The starting design is a nanobody directed at ribonuclease HI from Sphingomonadaceae. Residues are numbered sequentially along each chain, without an antibody numbering scheme.

Target: MSSVPLKLFFDGGCRPNPGRIEIGVVVRGVTHILDDCGHGTNSDAEWLAAIHALRVARELGAVSVDLRGDSALVVGQARGTARCRSAELRAHRDAFQTLAATFETVKIRHVGRSHNLAGIALARLHPR

Starting nanobody: QVQLQESGGGLVQAGGSLRLSCAASGSISRIIFMGWYRQAPGKLRELVAAIFSDGSITYADSVKGRFTISRDNAKNTVYLQMNSLKAEDTAVYYCNAQLQKGETLKAYWGQGTQVTVSS

Computed backbone of the complex, before any changes:
Amino acid sequence: MSSVPLKLFFDGGCRPNPGRIEIGVVVRGVTHILDDCGHGTNSDAEWLAAIHALRVARELGAVSVDLRGDSALVVGQARGTARCRSAELRAHRDAFQTLAATFETVKIRHVGRSHNLAGIALARLHPR
Amino acid sequence: QVQLQESGGGLVQAGGSLRLSCAASGSISRIIFMGWYRQAPGKLRELVAAIFSDGSITYADSVKGRFTISRDNAKNTVYLQMNSLKAEDTAVYYCNAQLQKGETLKAYWGQGTQVTVSS
């Protein structure tokens, strides 16, 4: 059990863009929603969701994590393979990385939108 | 494998200064950042300062204006200049390096060095 990284899905967005940020994390079938995380863009929201996923994992006592998100840009920025061109994005990256360092390992992977459980959970905030 | 070798801790009077250093060696992949965390008895380990590969620096609010992190890129070494030390700075200070290899971010830690600030 402790040898398997804890899997977490994360997603963030705002409607309109830019606008009010909502974020979601799904782990072990449990949904963690923050429906007012300030104001920003979809990229800000996605980064805040990634950071929140690490906070949830810490509260659960995980030592290694496997993060899944559907923004190729944010996943690339977290891996250092895509640049953060603005001070705001660099601040998110720095907050993420310093928190990530408190884990033994952090894996971060891109998944397709239809496979991102956090995005599905966020969609339910806006029922028809 | 990565080893972090720390030096510079010790006992100092309040208002005094210390300089910590930490050198990374071994099979070093891409460094995302190097920095310092600290842990006082009965408290959680907390960030003190970090310097990222692009030169970005982060400080804990409690040390801003008193501590300065710097880096010698050629030696994979970081330094923490700690001025105006207070009793609440007493802790074990751990060097940390966050490295990237593929999809994985991996943290490495030094053994820790004790800093004790006496009145």

The nanobody sits across a helix and a neighboring strand. Along the helix, binder I32, F33 and F52 cover the stretch from target D94 to A101, with framework Y37 and L47 meeting target T98. Binder D54 forms a salt bridge with target R93, and binder S56 hydrogen bonds to target D94. CDR3 runs beside the strand, where binder E103 and L105 make backbone hydrogen bonds to target I108 and V106.

All structures and binding effects here are computed, with no experimental measurements behind them. Each mutant is compared with the reference, meaning the best design up to that point.

## Mutant 1: Q100R

Binder Q100, in CDR3, only grazes target R79. Swapping it for arginine is expected to enhance affinity, so this mutant becomes the reference.

R100 lies against target R79 and T81 and hydrogen bonds to the R79 backbone, while binder R30 loses its hold on target G80. The longer side chain probably helps by reaching a backbone carbonyl, a good partner for arginine even beside another positive residue.

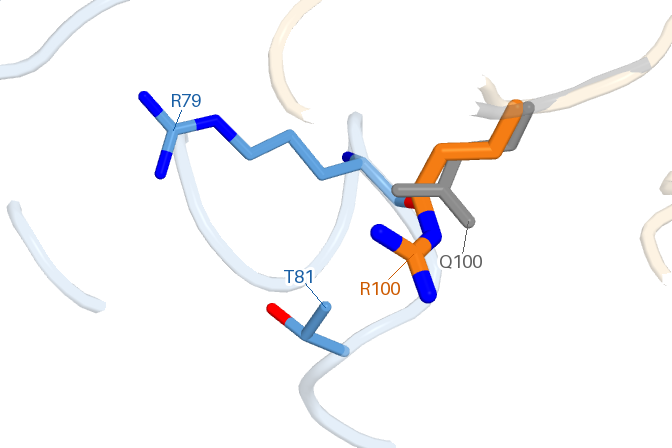
Q100R beside target R79 and T81, with the old side chain in gray, the new one in orange and target residues in blue. Throughout, dashed lines are the polar contacts of just the one model drawn; a bond that most other predictions lack is treated as absent in the text.

## Mutant 2: K106R

In the reference, CDR3 residue K106 makes only light contact with target E104 and T105. Arginine here is expected to reduce affinity.

R106 rests on target T105, and binder Q98 picks up target A100, but no salt bridge to target E104 appears. These added contacts do not explain the loss.

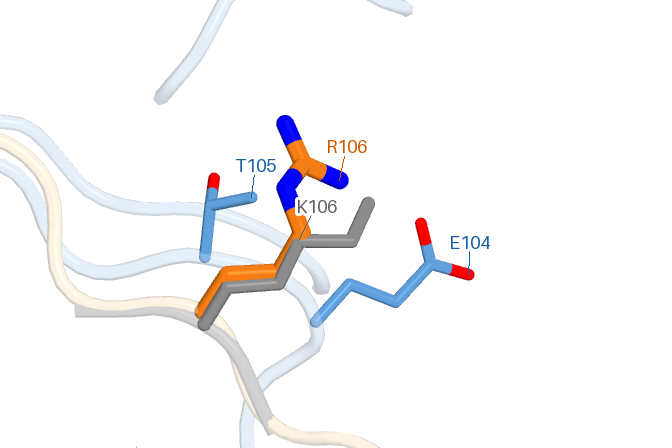
K106R with target E104 and T105.

## Mutant 3: T104S

This swap removes a methyl group from binder T104, which leans on target T105 in the strand. The expected result is reduced affinity.

Serine gives up that contact and merely brushes target V106 and K107. Threonine's branched side chain also favors extended backbones, so the swap may cost both packing and some of the shape that aligns CDR3 with the strand.

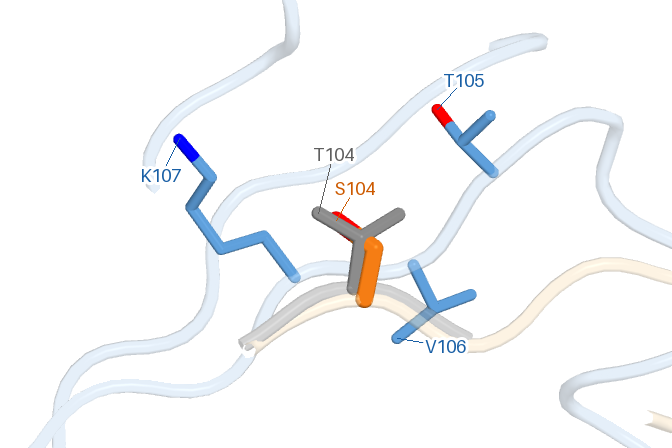
T104S with target T105, V106 and K107.

## Mutant 4: F52R/R100Y

Binder F52, in CDR2, covers target D94, Q97 and T98, while binder R100 holds target R79 and T81. Changing both is expected to reduce affinity sharply.

The complex cannot be placed with confidence, leaving no new contacts to interpret. Tyrosine cannot reproduce arginine's hydrogen bonding, and position 52 brings a positive charge near target R93. Either or both could be responsible.

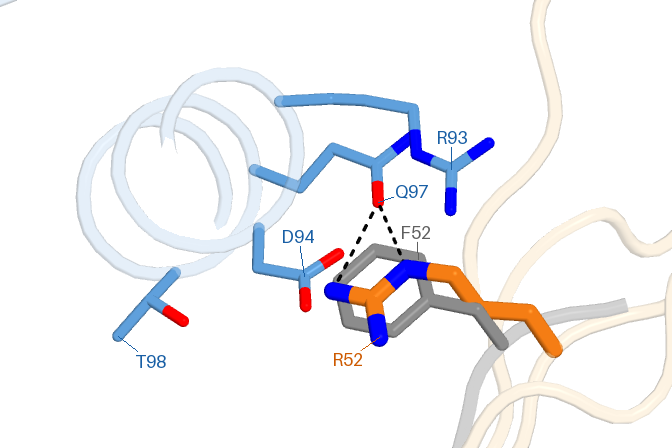
The F52R swap of this double mutant, with target R93, D94, Q97 and T98.

## Mutant 5: F52R/S56T

Here the same replacement of the helix-facing F52 comes with a swap at binder S56, the hydrogen bond partner of target D94. Again, a large reduction in affinity is expected.

R52 hydrogen bonds to target Q97 but presses against the like-charged target R93. T56 loses the bond to D94, and binder F33 slips off target T98 and A101. Charge repulsion is a plausible cause, although the lost serine bond prevents a clean assignment.

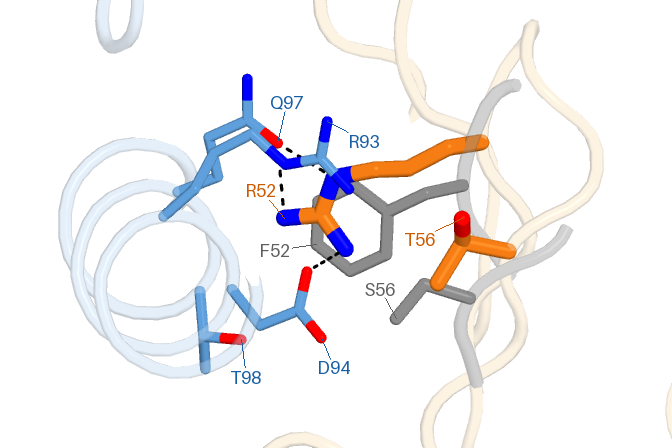
F52R/S56T with target R93, D94, Q97 and T98.

## Mutant 6: A107V

Binder A107, late in CDR3, sits against target A101. Valine in its place is expected to reduce affinity greatly.

Locally the contacts grow: V107 reaches target F103 and E104, with a backbone hydrogen bond to the latter, and binder W109 engages target A101. However, binder F33 loses target T98 and A101, and binder Y37 loses its bond to the T98 backbone. The extra bulk seems to shift the nanobody on the helix, trading established contacts for less useful ones.

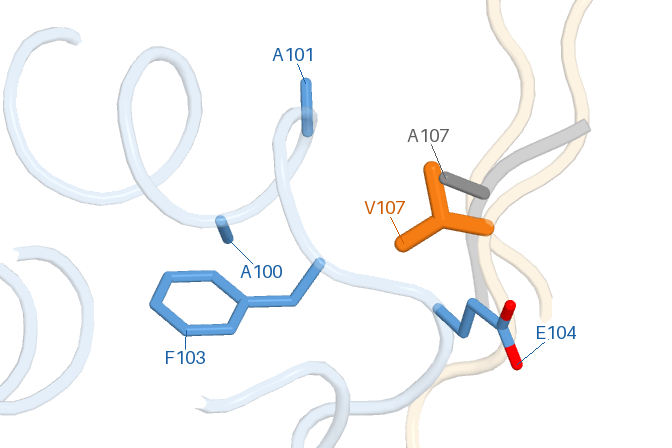
A107V with target A100, A101, F103 and E104.

## Mutant 7: F33Y

This swap adds a hydroxyl to the CDR1 ring that spans target Q97, T98 and A101. Affinity is expected to stay about the same, and the reference is kept.

Y33 retains only Q97, and binder L47 leaves target T98. Meanwhile, binder I32 gains target R79, and binder S56 bonds to target R93. The gains and losses may simply cancel.

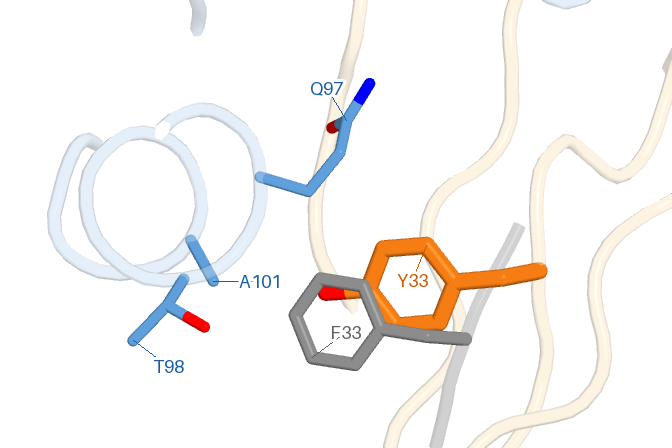
F33Y with target Q97, T98 and A101.

## Mutant 8: D54A/E103Q

Two binder acids are neutralized together: D54, paired with target R93, and E103, paired with target R79 and R109. The combination is expected to reduce affinity.

A54 has no lasting contact. Q103 keeps the backbone bond to target I108 and lies against target R79, K107 and R109, but the salt bridges are gone at both positions. Lost charge complementarity is the likely reason, though each swap's share is unknown.

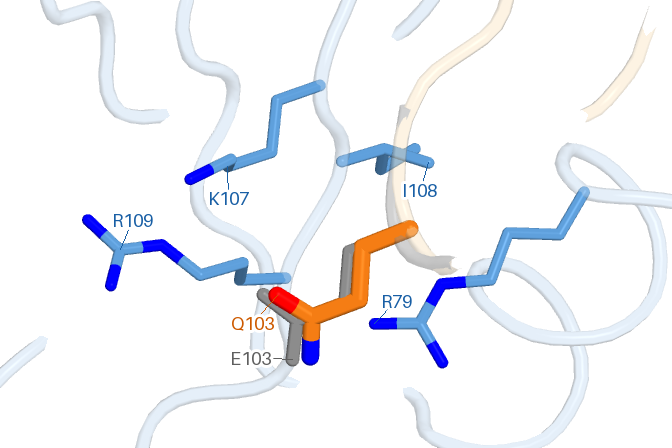
The E103Q swap of this double mutant, with target R79, K107, I108 and R109.

## Mutant 9: F52T/S56R

In CDR2, threonine replaces the ring over target D94, Q97 and T98, and arginine replaces the serine bonded to D94. Affinity is expected to fall.

T52 hardly reaches target Q97. R56 forms a salt bridge with target D94, but also comes close to target R90 and R93, and binder A107 loses target A101. Repulsion from those arginines may outweigh the new bridge, although the two swaps cannot be separated.

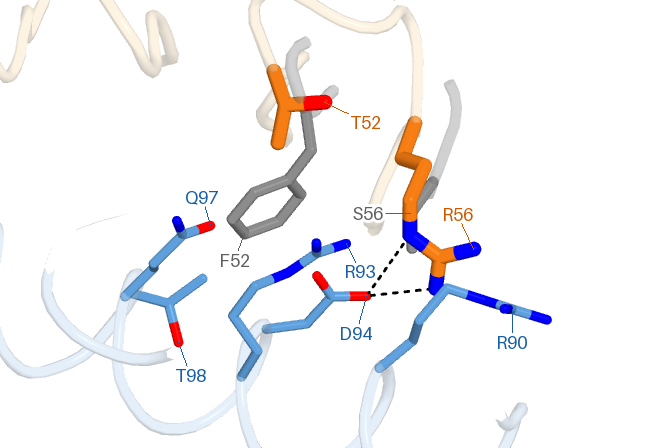
F52T/S56R with target R90, R93, D94, Q97 and T98.

## Mutant 10: E103D

This swap shortens the CDR3 acid that bridges target R79 and R109 and whose backbone pairs with target I108. Essentially no change in affinity is expected, so E103 stays.

D103 preserves both salt bridges and the backbone bond, and also touches target K107. Flexible basic side chains on the target can apparently meet an acid of either length.

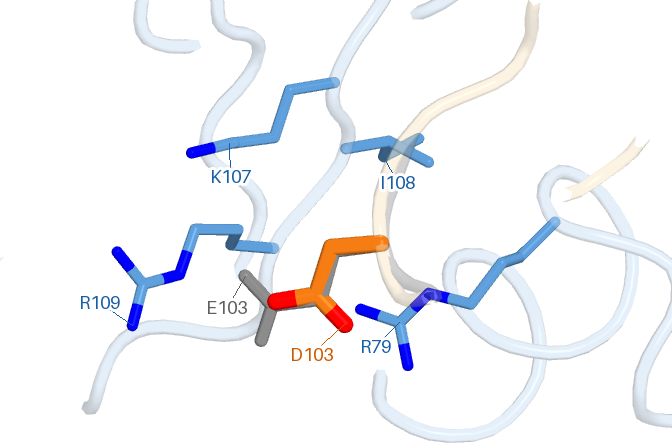
E103D with target R79, K107, I108 and R109.

## Mutant 11: L105T

Binder L105 meets target V106 through both side-chain packing and backbone hydrogen bonding. With threonine, affinity is expected to drop steeply.

No reliable binding arrangement emerges. Leucine sits between the target's strand and helix, near V106, F96 and A100, and a shorter, polar residue probably fills that greasy space poorly. That could in turn unsettle the pairing of CDR3 with the strand.

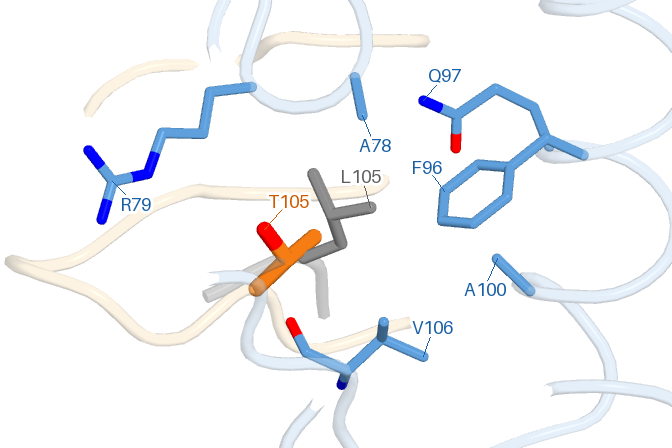
L105T with target A78, R79, F96, Q97, A100 and V106.

## Mutant 12: F52D

An acid now replaces binder F52 over target D94, Q97 and T98, with no accompanying swap. This is expected to reduce affinity by a wide margin.

D52 forms a salt bridge with target R93 but sits close to the negative target D94, and binder F33 loses target A101. Taken with the arginine mutants, this suggests an awkward site for either charge, since the target presents opposite charges side by side.

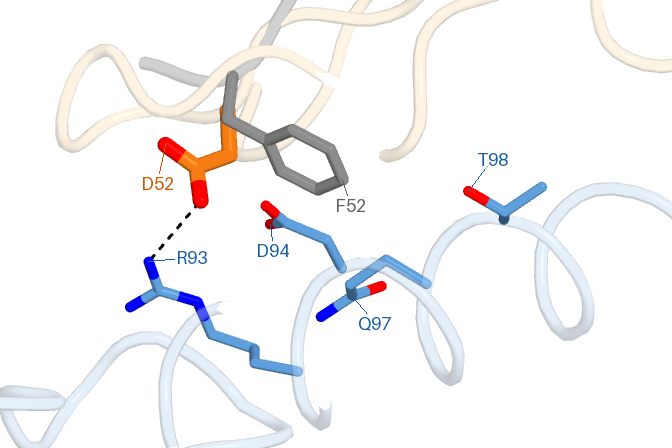
F52D with target R93, D94, Q97 and T98.

## Mutant 13: Q98L

In the reference, binder Q98 in CDR3 hydrogen bonds to target Q97 and touches target A101. Leucine is expected to enhance affinity, and it joins R100 in the new reference.

L98 gives up the hydrogen bond and nestles against both residues. A nonpolar side chain likely suits the methyl of A101 and the aliphatic part of Q97, and it costs less to strip of water than an amide does.

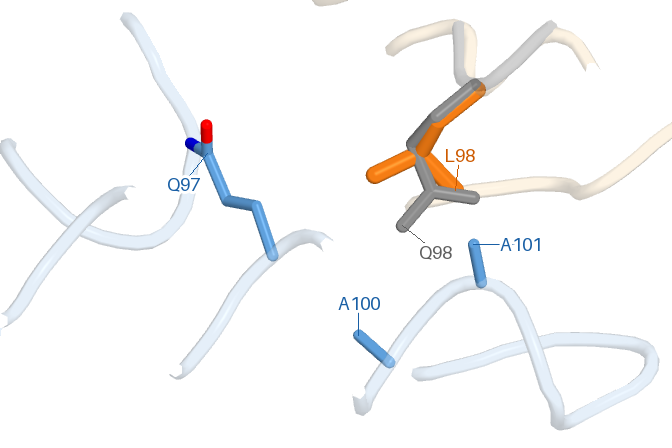
Q98L with target Q97, A100 and A101.

## Mutant 14: I32W

Binder I32, in CDR1, rests against target Q97. Enlarging it to tryptophan is expected to reduce affinity severely.

The predicted placement becomes uncertain, so the reason is tentative. The indole may be too large for the space between target Q97 and the segment around target R79.

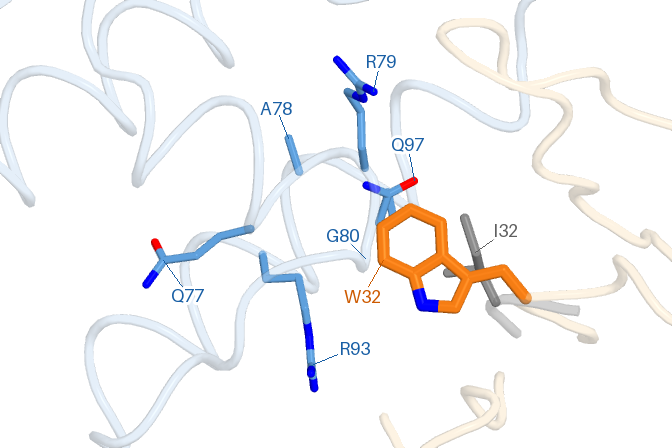
I32W with target Q77, A78, R79, G80, R93 and Q97.

## Mutant 15: G102N

Binder G102, in CDR3, has only a glancing contact with target R79. Asparagine is expected to leave affinity roughly unchanged, and the reference keeps glycine.

N102 is just as marginal a partner for R79. The position probably faces mostly solvent, where an amide has little to gain or disturb.

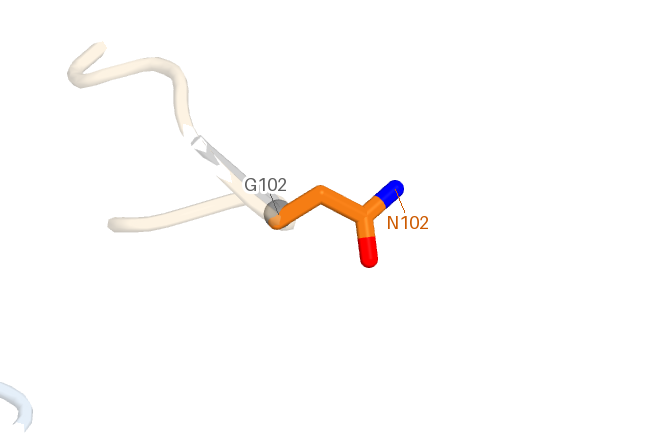
G102N, with no target residue near enough to be drawn.

## Mutant 16: F33N/F52A

Both phenylalanines on the helix are replaced: binder F33, over target Q97, T98 and A101, and binder F52, over target D94, Q97 and T98. The pair is expected to enhance affinity and becomes the reference.

N33 only skims target Q97 and T98, and A52 does the same with target R93 and D94. Binder K106 gains target T105, while binder E103 and L105 lose packing against target R109 and R79, respectively. The contacts do not account for the gain. Smaller, uncharged residues may let the nanobody settle more comfortably on a polar helix, but neither swap is tested alone.

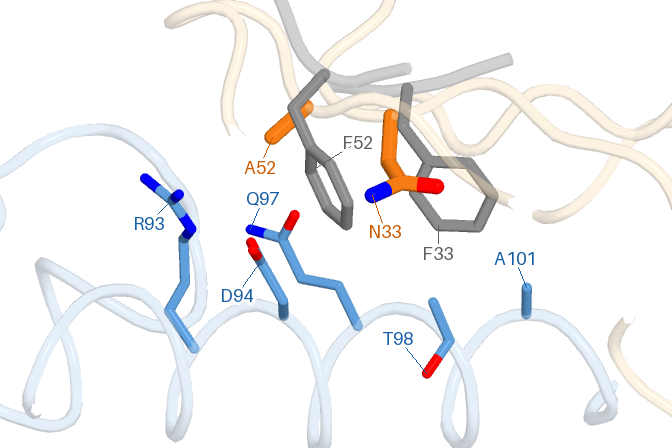
F33N/F52A with target R93, D94, Q97, T98 and A101.

## The resulting design

The best design overall is mutant 16, which carries F33N/F52A/Q98L/R100 relative to a start whose position 100 is glutamine, retaining Q100R and Q98L from the earlier references. Its interface is confidently modelled, and its affinity is expected to be greatly enhanced over the starting design.

Final nanobody: QVQLQESGGGLVQAGGSLRLSCAASGSISRIINMGWYRQAPGKLRELVAAIASDGSITYADSVKGRFTISRDNAKNTVYLQMNSLKAEDTAVYYCNALLRKGETLKAYWGQGTQVTVSS

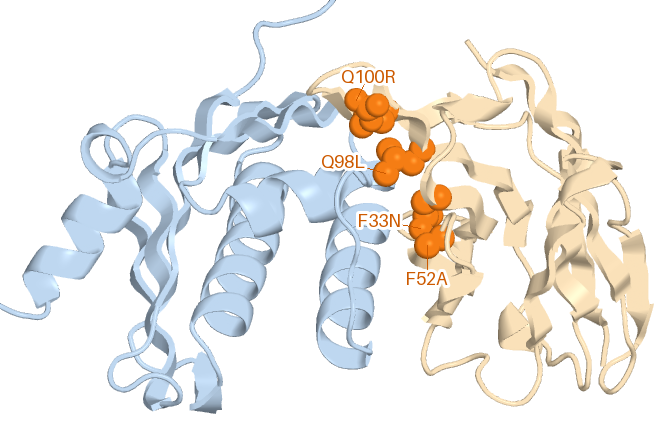
The final complex, with the target in pale blue, the binder in pale orange and side chains that differ from the start as orange spheres.

## What this target wants

The predictions favor a CDR3 that pairs with the target strand through its backbone. On the binder, that goes with an acid of either length at 103 for target R79 and R109, threonine at 104, hydrophobic leucine at 105, lysine over arginine at 106 and a small alanine at 107. Leucine at 98 suits target Q97 and A101, and arginine at 100 reaches target R79 and T81.

Along the helix, the favored design keeps binder I32, Y37 and L47, plus D54 and S56 for target R93 and D94, though those last two are only changed in combinations. The rings at binder 33 and 52 are dispensable when replaced together by asparagine and alanine.

The predictions argue against either charge at binder 52, added bulk at 32 or 107, a small polar residue at 105, and neutralizing both acids. Arginine at 56 is also suspect. A new salt bridge is a poor guide on this surface when it brings a like charge close as well.